Student: A tryptophan sits among glycines in a loop of this site. The target is an outer membrane protein with a beta-barrel domain, from Bacteroidota.

Target: MKRILLLSILLISSISGFSQEKGWALGAKIGDPSGLNIRHYLNNDKNAIEVNVGVYGGIWGLRSNYKDGAFDGAGFSFSGVYLWHNEMTTNLKNYYGFGAQFTSRSYYVPDGTGKKEIPTTGLGGLGQVGIEYFLPSSPISIFLEAGAYVELVPSILYFHPQGGGGVRLNF

Starting two-helix minibinder: ESEEEKRERMQRLEEKAVATIVKTVVENAKIIYKARKYYYDNGYDDEEIEDYYYRVAGKAIGNIVSTTLKNIYLLEAAQ

Structure prediction before any mutation:
């Protein structure tokens, strides 16, 4: 196990140095949703395409009104976002972007003395902004991110704020 | 200070900043999780318990954000 971890670290380090011209990033985010992302930089790192997978309800689990009930449980999200980056300092960038998000969640409706769980899927738009600090001595960056999901189907006008922070490995 | 001494100093500062941020995230995430569980178990329709949860969650998020931004500032200032 330790030897496999060490070999993995060495391999990742080699790939990072090799792929500097067209950079990639693999990230982990804690928030709502929490999950993993992969980013591919374009146009001299001015732009990027990012794909996210995440789960709702882990750490946060906040109630959010939906139709005749509320989201109050775990869920899944998948998103794709196109990003614009601005350099603030040599190591600090902000970014903003727009994209689409698919969600698979259950909402709960009162049912006498209990709650009835209704599974649903949603598709909508996603906007996000963030700041990202690139550590000068390693390929790691740290970020804070906020955004909003606006559902188009099935529940047009449903709005869900999203956000979190985490780290990215840049290679 | 030499370039090598600066590099070693910055590396130590980076390691400390990351450790501080991670520790803050873990501690405040545990606080949020416990408060959410209490709210879910006891206060689903109780406005006072719901209000308590939002205050605890808001403060915990604020600690995470504030600690992250403070450490980014310290690293930038140490350059």
């Amino acid at each position: 196990m330790k030897r496999i971890l060490l070999l993995s670290i060495l391999l990742i380090s080699s790939i990072s140095g090799f792929s500097q011209e067209k950079g990639w990033a693999l990230g982990a985010k804690i928030g709502d949703p929490s999950g993993l992302n992969i980013r591919h930089y374009l146009n001299n790192d001015k732009n990027a395409i990012e794909v996210n997978v995440g789960v709702y309800g882990g750490i946060w689990g906040l109630r959010s009104n939906y139709k005749d009930g509320a989201f109050d449980g775990a869920g899944f999200s998948f998103s794709g976002v196109y990003l614009w980056h601005n350099e603030m300092t040599t190591n600090l960038k902000n970014y903003y972007g727009f994209g689409a998000q698919f969600t698979s969640r259950s909402y709960y409706v009162p049912d006498g003395t209990g709650k009835k769980e209704i599974p649903t899927t949603g598709l909508g738009g996603l906007g996000q902004v963030g700041i990202e600090y690139f550590l000068p001595s390693s390929p790691i960056s740290i970020f804070l991110e906020a955004g909003a999901y606006v559902e188009l189907v099935p529940s047009i006008l449903y709005f869900h704020p999203q956000g979190g922070g985490g780290v990215r490995l840049n290679f | 200070e030499s370039e090598e001494e600066k590099r070693e100093r910055m590396q130590r500062l980076e390691e400390k900043a990351v450790a501080t941020i991670v520790k803050t995230v873990v501690e405040n995430a545990k606080i949020i999780y416990k408060a959410r569980k209490y709210y879910y178990d006891n206060g689903y329709d109780d406005e006072e318990i719901e209000d308590y949860y939002y205050r605890v969650a808001g403060k915990a998020i604020g600690n995470i954000v504030s600690t992250t931004l403070k450490n980014i500032y310290l690293l930038e200032a140490a350059q």

How are swaps in the binder judged?

Tutor: Every structure and outcome comes from computation, with nothing measured in a lab. Each variant is built on and compared with the current lead, initially the starting design.

Student: What does p.Glu14Val + p.Ile32Val do?

Tutor: It is predicted to be very damaging. Both positions lie in helix 1. Binder Glu14 hydrogen-bonds to target Ser137's side chain and backbone, while binder Ile32 rests against target Ile59 and Trp60. Valine's side chain cannot make those bonds, and no reliable complex emerges.

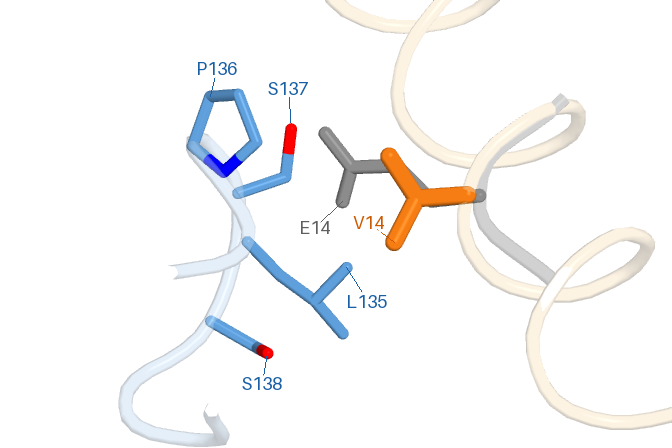
p.Glu14Val beside target Leu135 to Ser138, with the old side chain gray, the new orange and target residues blue. These views use one predicted model apiece and draw its polar contacts as dashes; the text follows the consensus of the predictions, so the two can differ.

Student: And p.Glu14Val + p.Tyr33Leu?

Tutor: This is expected to reduce affinity sharply, leaving the binder's placement uncertain. Binder Tyr33 only grazes target Gly58 and Ile59, so suspicion falls on the repeated loss of glutamate.

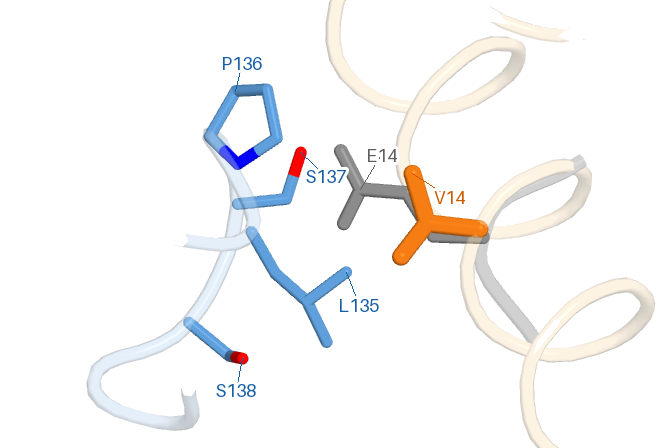
p.Glu14Val near target Leu135, Pro136 and Ser137.

Student: What about p.Val25Lys + p.Asp45Leu?

Tutor: Predicted to be very damaging, with no dependable binding mode. Lysine brings charge near hydrophobic target Ile30, while leucine removes a binder loop charge near target Arg63. Either could hurt, although both original contacts are light.

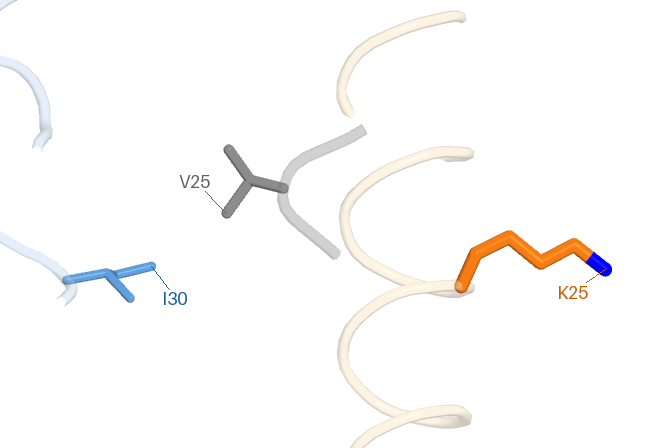
p.Val25Lys beside target Ile30.

Student: How does p.Ile32Ala + p.Leu75Phe fare?

Tutor: The pair is expected to reduce affinity greatly. Alanine offers target Ile59 and Trp60 less surface, and phenylalanine might crowd target Tyr133, where helix 2's leucine rests. Without a trustworthy complex, both explanations are guesses.

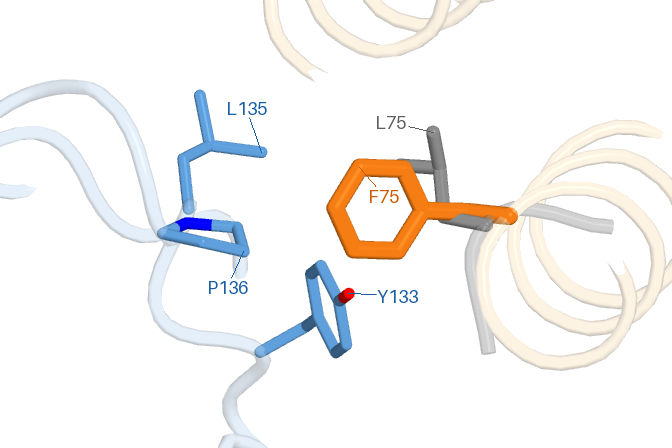
p.Leu75Phe near target Tyr133, Leu135 and Pro136.

Student: What about p.Glu50Leu + p.Tyr52Glu?

Tutor: It is predicted to be advantageous and becomes the current lead. Neither helix 2 position previously holds a steady contact. Binder Leu50 now brushes target Leu62 and Arg63, while binder Glu52 stays clear. Elsewhere, binder Tyr39 gains packing against target Leu62, though binder Ile32 leaves target Trp60. The benefit may come from this resettling, with neither swap isolated.

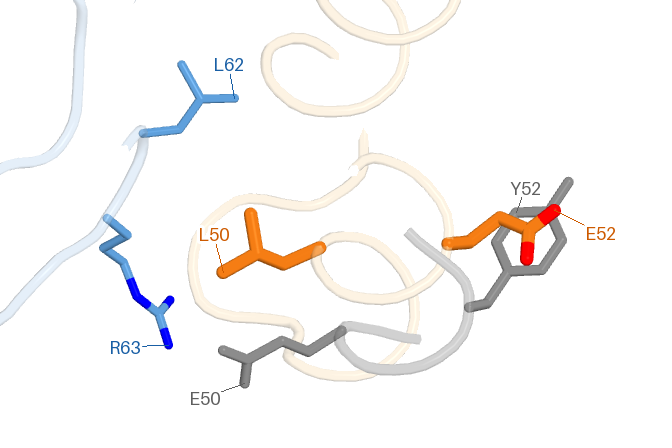
p.Glu50Leu + p.Tyr52Glu with target Leu62 and Arg63.

Student: And p.Glu14Tyr + p.Tyr44Asp?

Tutor: That is predicted to be severely damaging, with no convincing placement. Tyrosine may not fit glutamate's spot beside target Ser137. Binder Tyr44 hydrogen-bonds to target Asp72 and Lys115 in the current lead, and an aspartate there could repel the former.

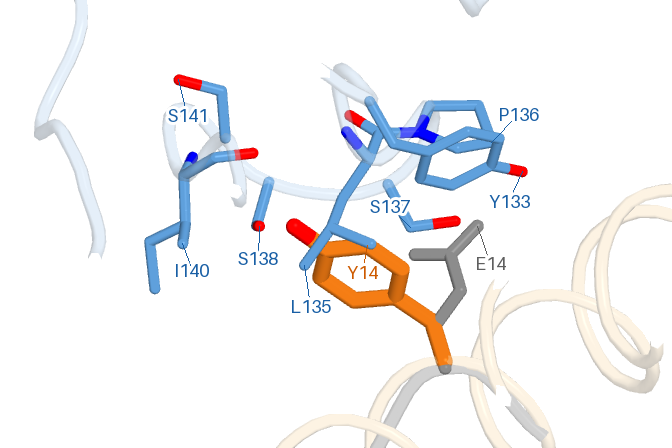
p.Glu14Tyr near target Leu135, Pro136 and Ser137.

Student: What comes of p.Ile61Phe + p.Leu69Glu?

Tutor: They are expected to enhance affinity, and both carry forward. Binder Ile61, in helix 2, contacts target Trp60; phenylalanine also reaches target Gly31, Ile59 and Gly164. Glycines lack side chains, plausibly leaving room for a flat ring. Binder Glu69 keeps little of leucine's contact with target Leu144, making the ring the likelier contributor, though unproven.

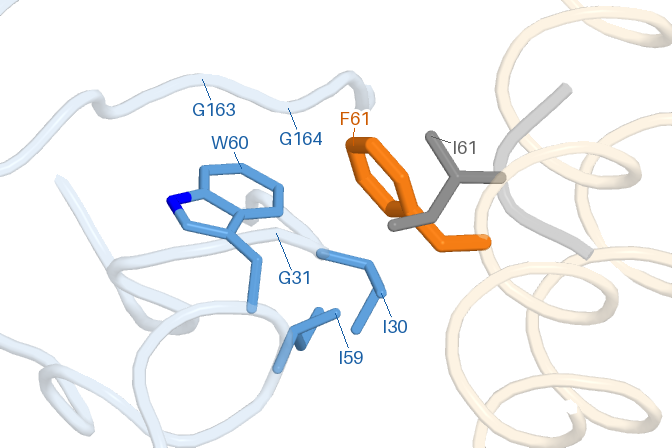
p.Ile61Phe among target Gly31, Ile59, Trp60 and Gly164.

Student: How about p.Arg36Lys + p.Glu76Val?

Tutor: Together they are predicted to be very damaging. Binder Lys36 retains arginine's hydrogen bond to target Gly58's backbone and adds others, but stops packing against that glycine. Binder Val76 trades a hydrogen bond to target Thr89 for contact with target Leu92. These local changes hardly explain the drop; binder Tyr39 losing its bonds to target Arg63 and Asp72 may matter.

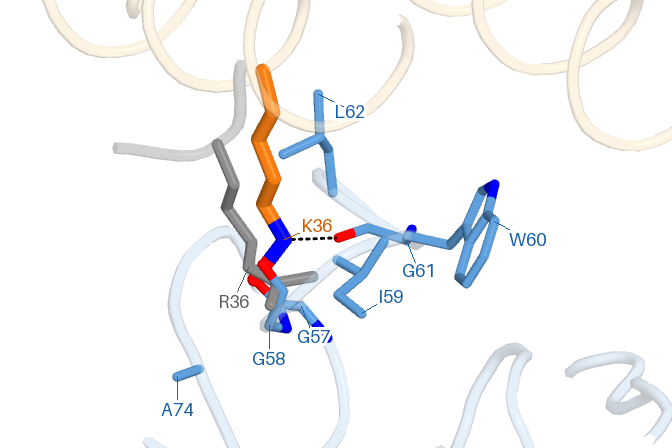
p.Arg36Lys beside target Gly57, Gly58, Gly61 and Leu62.

Student: And p.Met10Phe + p.Gln79Val?

Tutor: This is expected to reduce affinity steeply, and the complex becomes uncertain. Binder Gln79, at the chain's end, hydrogen-bonds to target Asn91 and Tyr133, which valine's side chain cannot do. Binder Met10 merely skims target Tyr133, though a ring there might fit poorly.

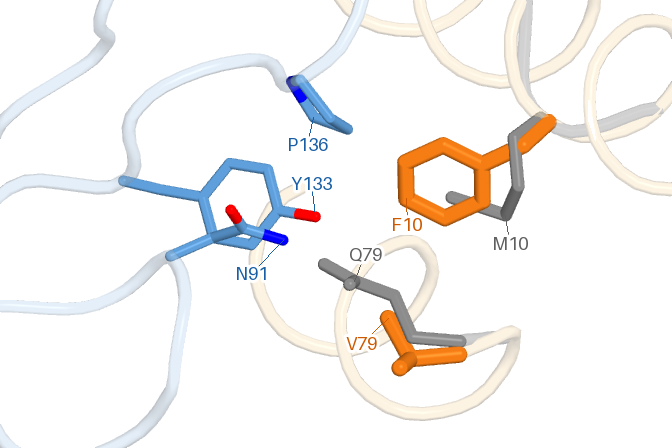
p.Met10Phe + p.Gln79Val with target Asn91, Tyr133 and Pro136.

Student: What does p.Tyr53Phe + p.Glu69Asp do?

Tutor: It is predicted to be highly damaging, yielding no credible arrangement. Binder Tyr53 lies against target Ile59 and Leu62 and hydrogen-bonds to target Gly58's backbone. Since binder Glu69 scarcely meets target Leu144, the missing hydroxyl seems the likelier cause.

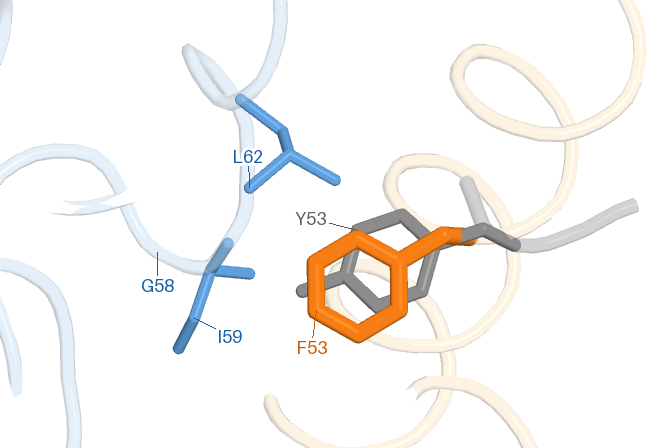
p.Tyr53Phe near target Gly58, Ile59 and Leu62.

Student: What about p.Glu14Thr + p.Arg36Tyr?

Tutor: Expected to reduce affinity greatly, with no reliable fit. Threonine may be too short for glutamate's bonds to target Ser137, and tyrosine lacks arginine's flexible reach toward target Gly58. Two separate anchors may suffer together.

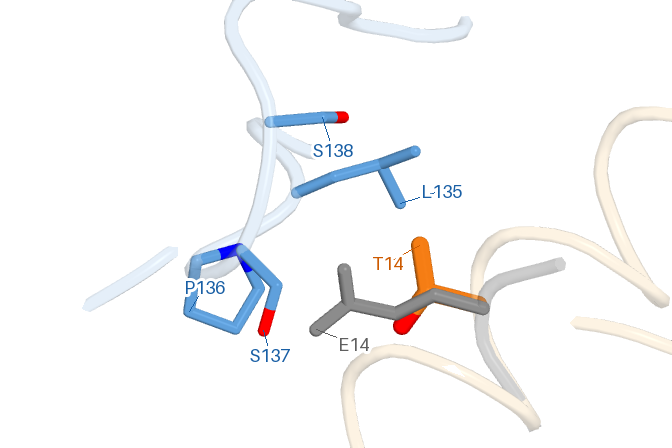
p.Glu14Thr beside target Leu135 to Ser138.

Student: How does p.Phe61Val + p.Ile64Val fare?

Tutor: It is predicted to be very damaging. Binder Val61 keeps target Gly31 and Ile59 but loses target Trp60 and Gly164. Binder Val64 still meets target Ile30 and adds target Gly165, so the missing ring probably matters more.

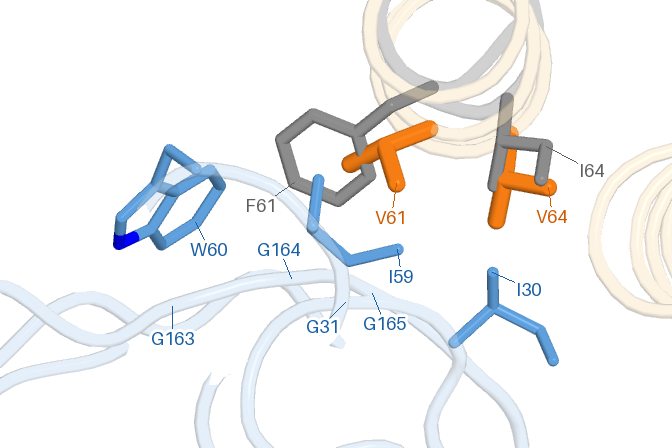
p.Phe61Val + p.Ile64Val among target Ile30, Ile59, Trp60 and Gly164.

Student: And p.Tyr39His + p.Ala57Phe?

Tutor: These swaps are expected to reduce affinity sharply, leaving no clear binding mode. Binder Tyr39 hydrogen-bonds to target Arg63 and Asp72, which the shorter histidine may not reach. Binder Ala57 brushes target Ile59, where phenylalanine could be too bulky.

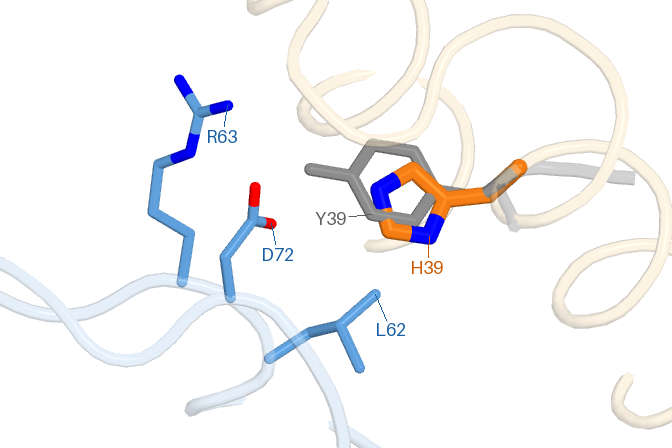
p.Tyr39His near target Leu62, Arg63 and Asp72.

Student: What comes of p.Glu8Ala + p.Phe61Gln?

Tutor: The variant is predicted to be severely damaging. Binder position 8 has no steady contact either way, whereas binder Gln61 only grazes target Trp60. A polar amide apparently cannot replace the ring's broad packing.

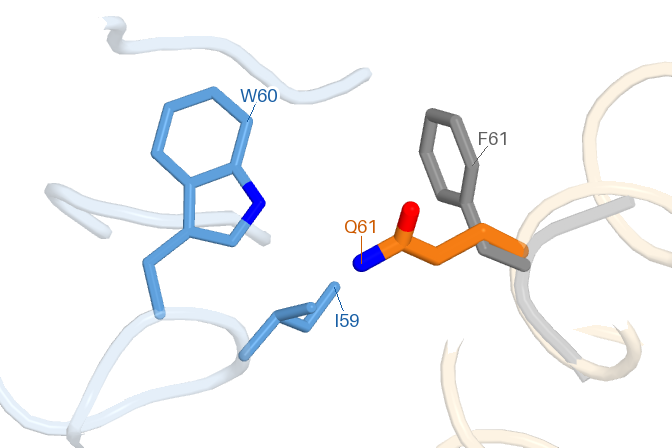
p.Phe61Gln beside target Ile59 and Trp60.

Student: How about p.Gln11Ala + p.Glu76Val?

Tutor: This is predicted to be advantageous, giving a new current lead. Binder Ala11 loosens glutamine's contact with target Ser137. Binder Val76 leaves target Thr89 and nestles against target Leu92 and Tyr133, a hydrophobic match, while binder Gln79 gains a bond to target Thr90's backbone. Because the same valine accompanies p.Arg36Lys, that earlier drop probably reflects the lysine, though valine is never tested alone.

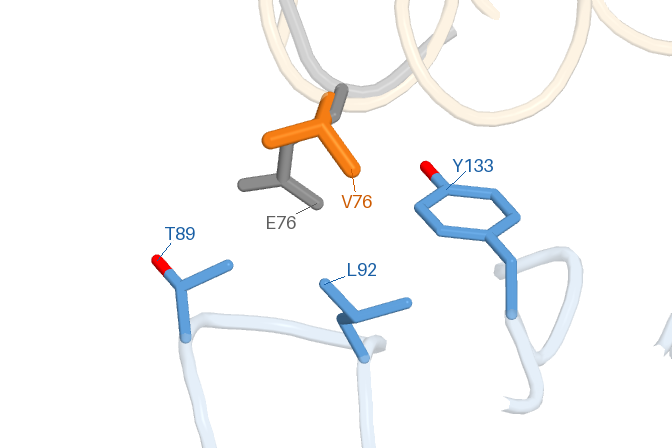
p.Glu76Val among target Thr89, Leu92 and Tyr133.

Student: And p.Ile32Tyr + p.Phe61Thr?

Tutor: They are expected to reduce affinity greatly. Binder Tyr32 gives up isoleucine's packing against target Ile59 and only skims target Ser34 and Val55. Binder Thr61 loses target Trp60 and Gly164. Both plausibly weaken the grip on the tryptophan loop.

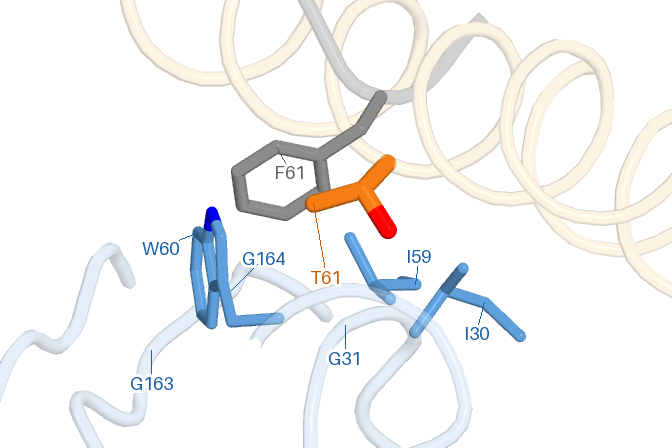
p.Phe61Thr near target Gly31, Ile59, Trp60 and Gly164.

Student: What does p.Phe61Ile + p.Ile72Leu do?

Tutor: It is predicted to be very damaging, with no dependable complex. Restoring isoleucine removes the ring, yet earlier designs dock with it. Altered branching at binder position 72, against target Tyr133 and Ile142, may therefore contribute too.

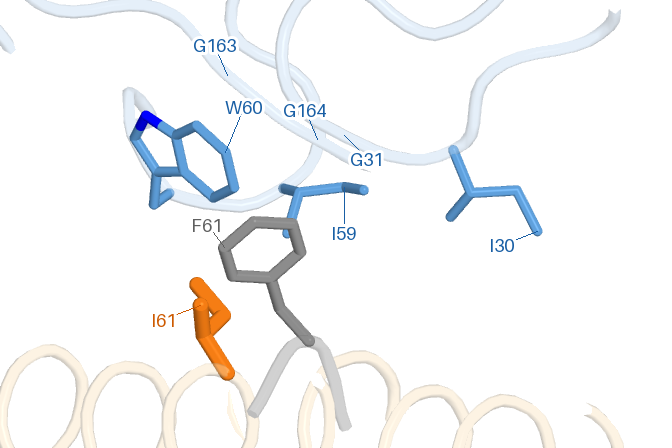
p.Phe61Ile among target Gly31, Ile59, Trp60 and Gly164.

Student: What about p.Glu14Asp + p.Leu50Ile?

Tutor: This is expected to reduce affinity substantially. Binder Asp14 keeps target Leu135 and a bond to target Ser137, but loses that serine's backbone and target Pro136. Binder Ile50 contacts target Arg63 as leucine does. Glutamate's length thus seems to matter beyond its charge.

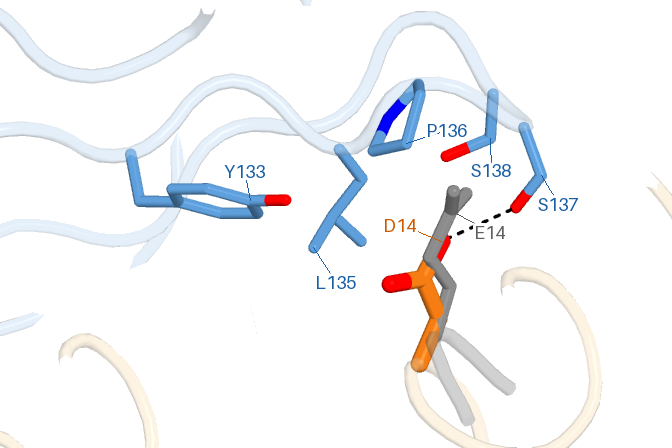
p.Glu14Asp beside target Leu135, Pro136 and Ser137.

Student: Which design is best overall?

Tutor: The one carrying p.Gln11Ala + p.Glu50Leu + p.Tyr52Glu + p.Ile61Phe + p.Leu69Glu + p.Glu76Val. Its interface is confidently modelled, and the swaps together are expected to enhance affinity greatly over the start.

Final sequence: ESEEEKRERMARLEEKAVATIVKTVVENAKIIYKARKYYYDNGYDDEEILDEYYRVAGKAFGNIVSTTEKNIYLLVAAQ

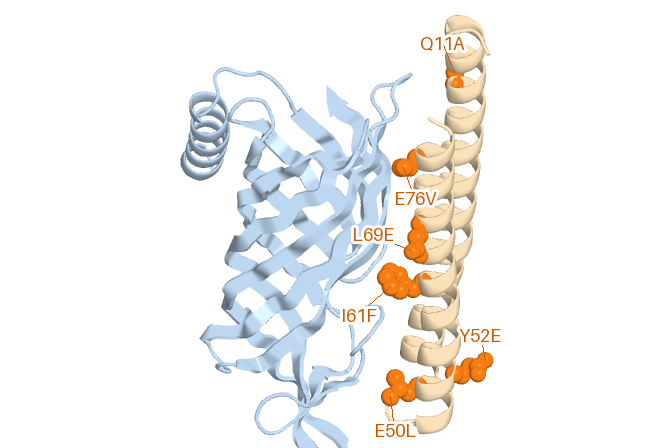
The whole final complex, with the target pale blue, the binder pale orange and side chains differing from the start as orange spheres.

Student: So what does this target want from a binder?

Tutor: The predictions favor a hydrophobic center flanked by precise hydrogen bonds, although paired swaps make each assignment an inference. Centrally, they favor an aromatic ring at binder position 61, covering target Gly31, Ile59, Trp60 and Gly164.

On one side, they favor binder Arg36 and Tyr53 bonding to target Gly58's backbone, binder Ile32 against target Ile59, and binder Tyr39 and Tyr44 beside target Asp72. On the other, they favor binder Glu14 reaching target Ser137, aliphatic binder residues 72, 75 and 76 around target Tyr133, and polar binder Gln79 by target Asn91.

They disfavor smaller or polar residues at binder position 61, and possibly charge beside target Ile30. Be wary even of conservative swaps at the binder's polar anchors: aspartate at 14, lysine at 36 and phenylalanine at 53 all appear in variants with much weaker predicted binding.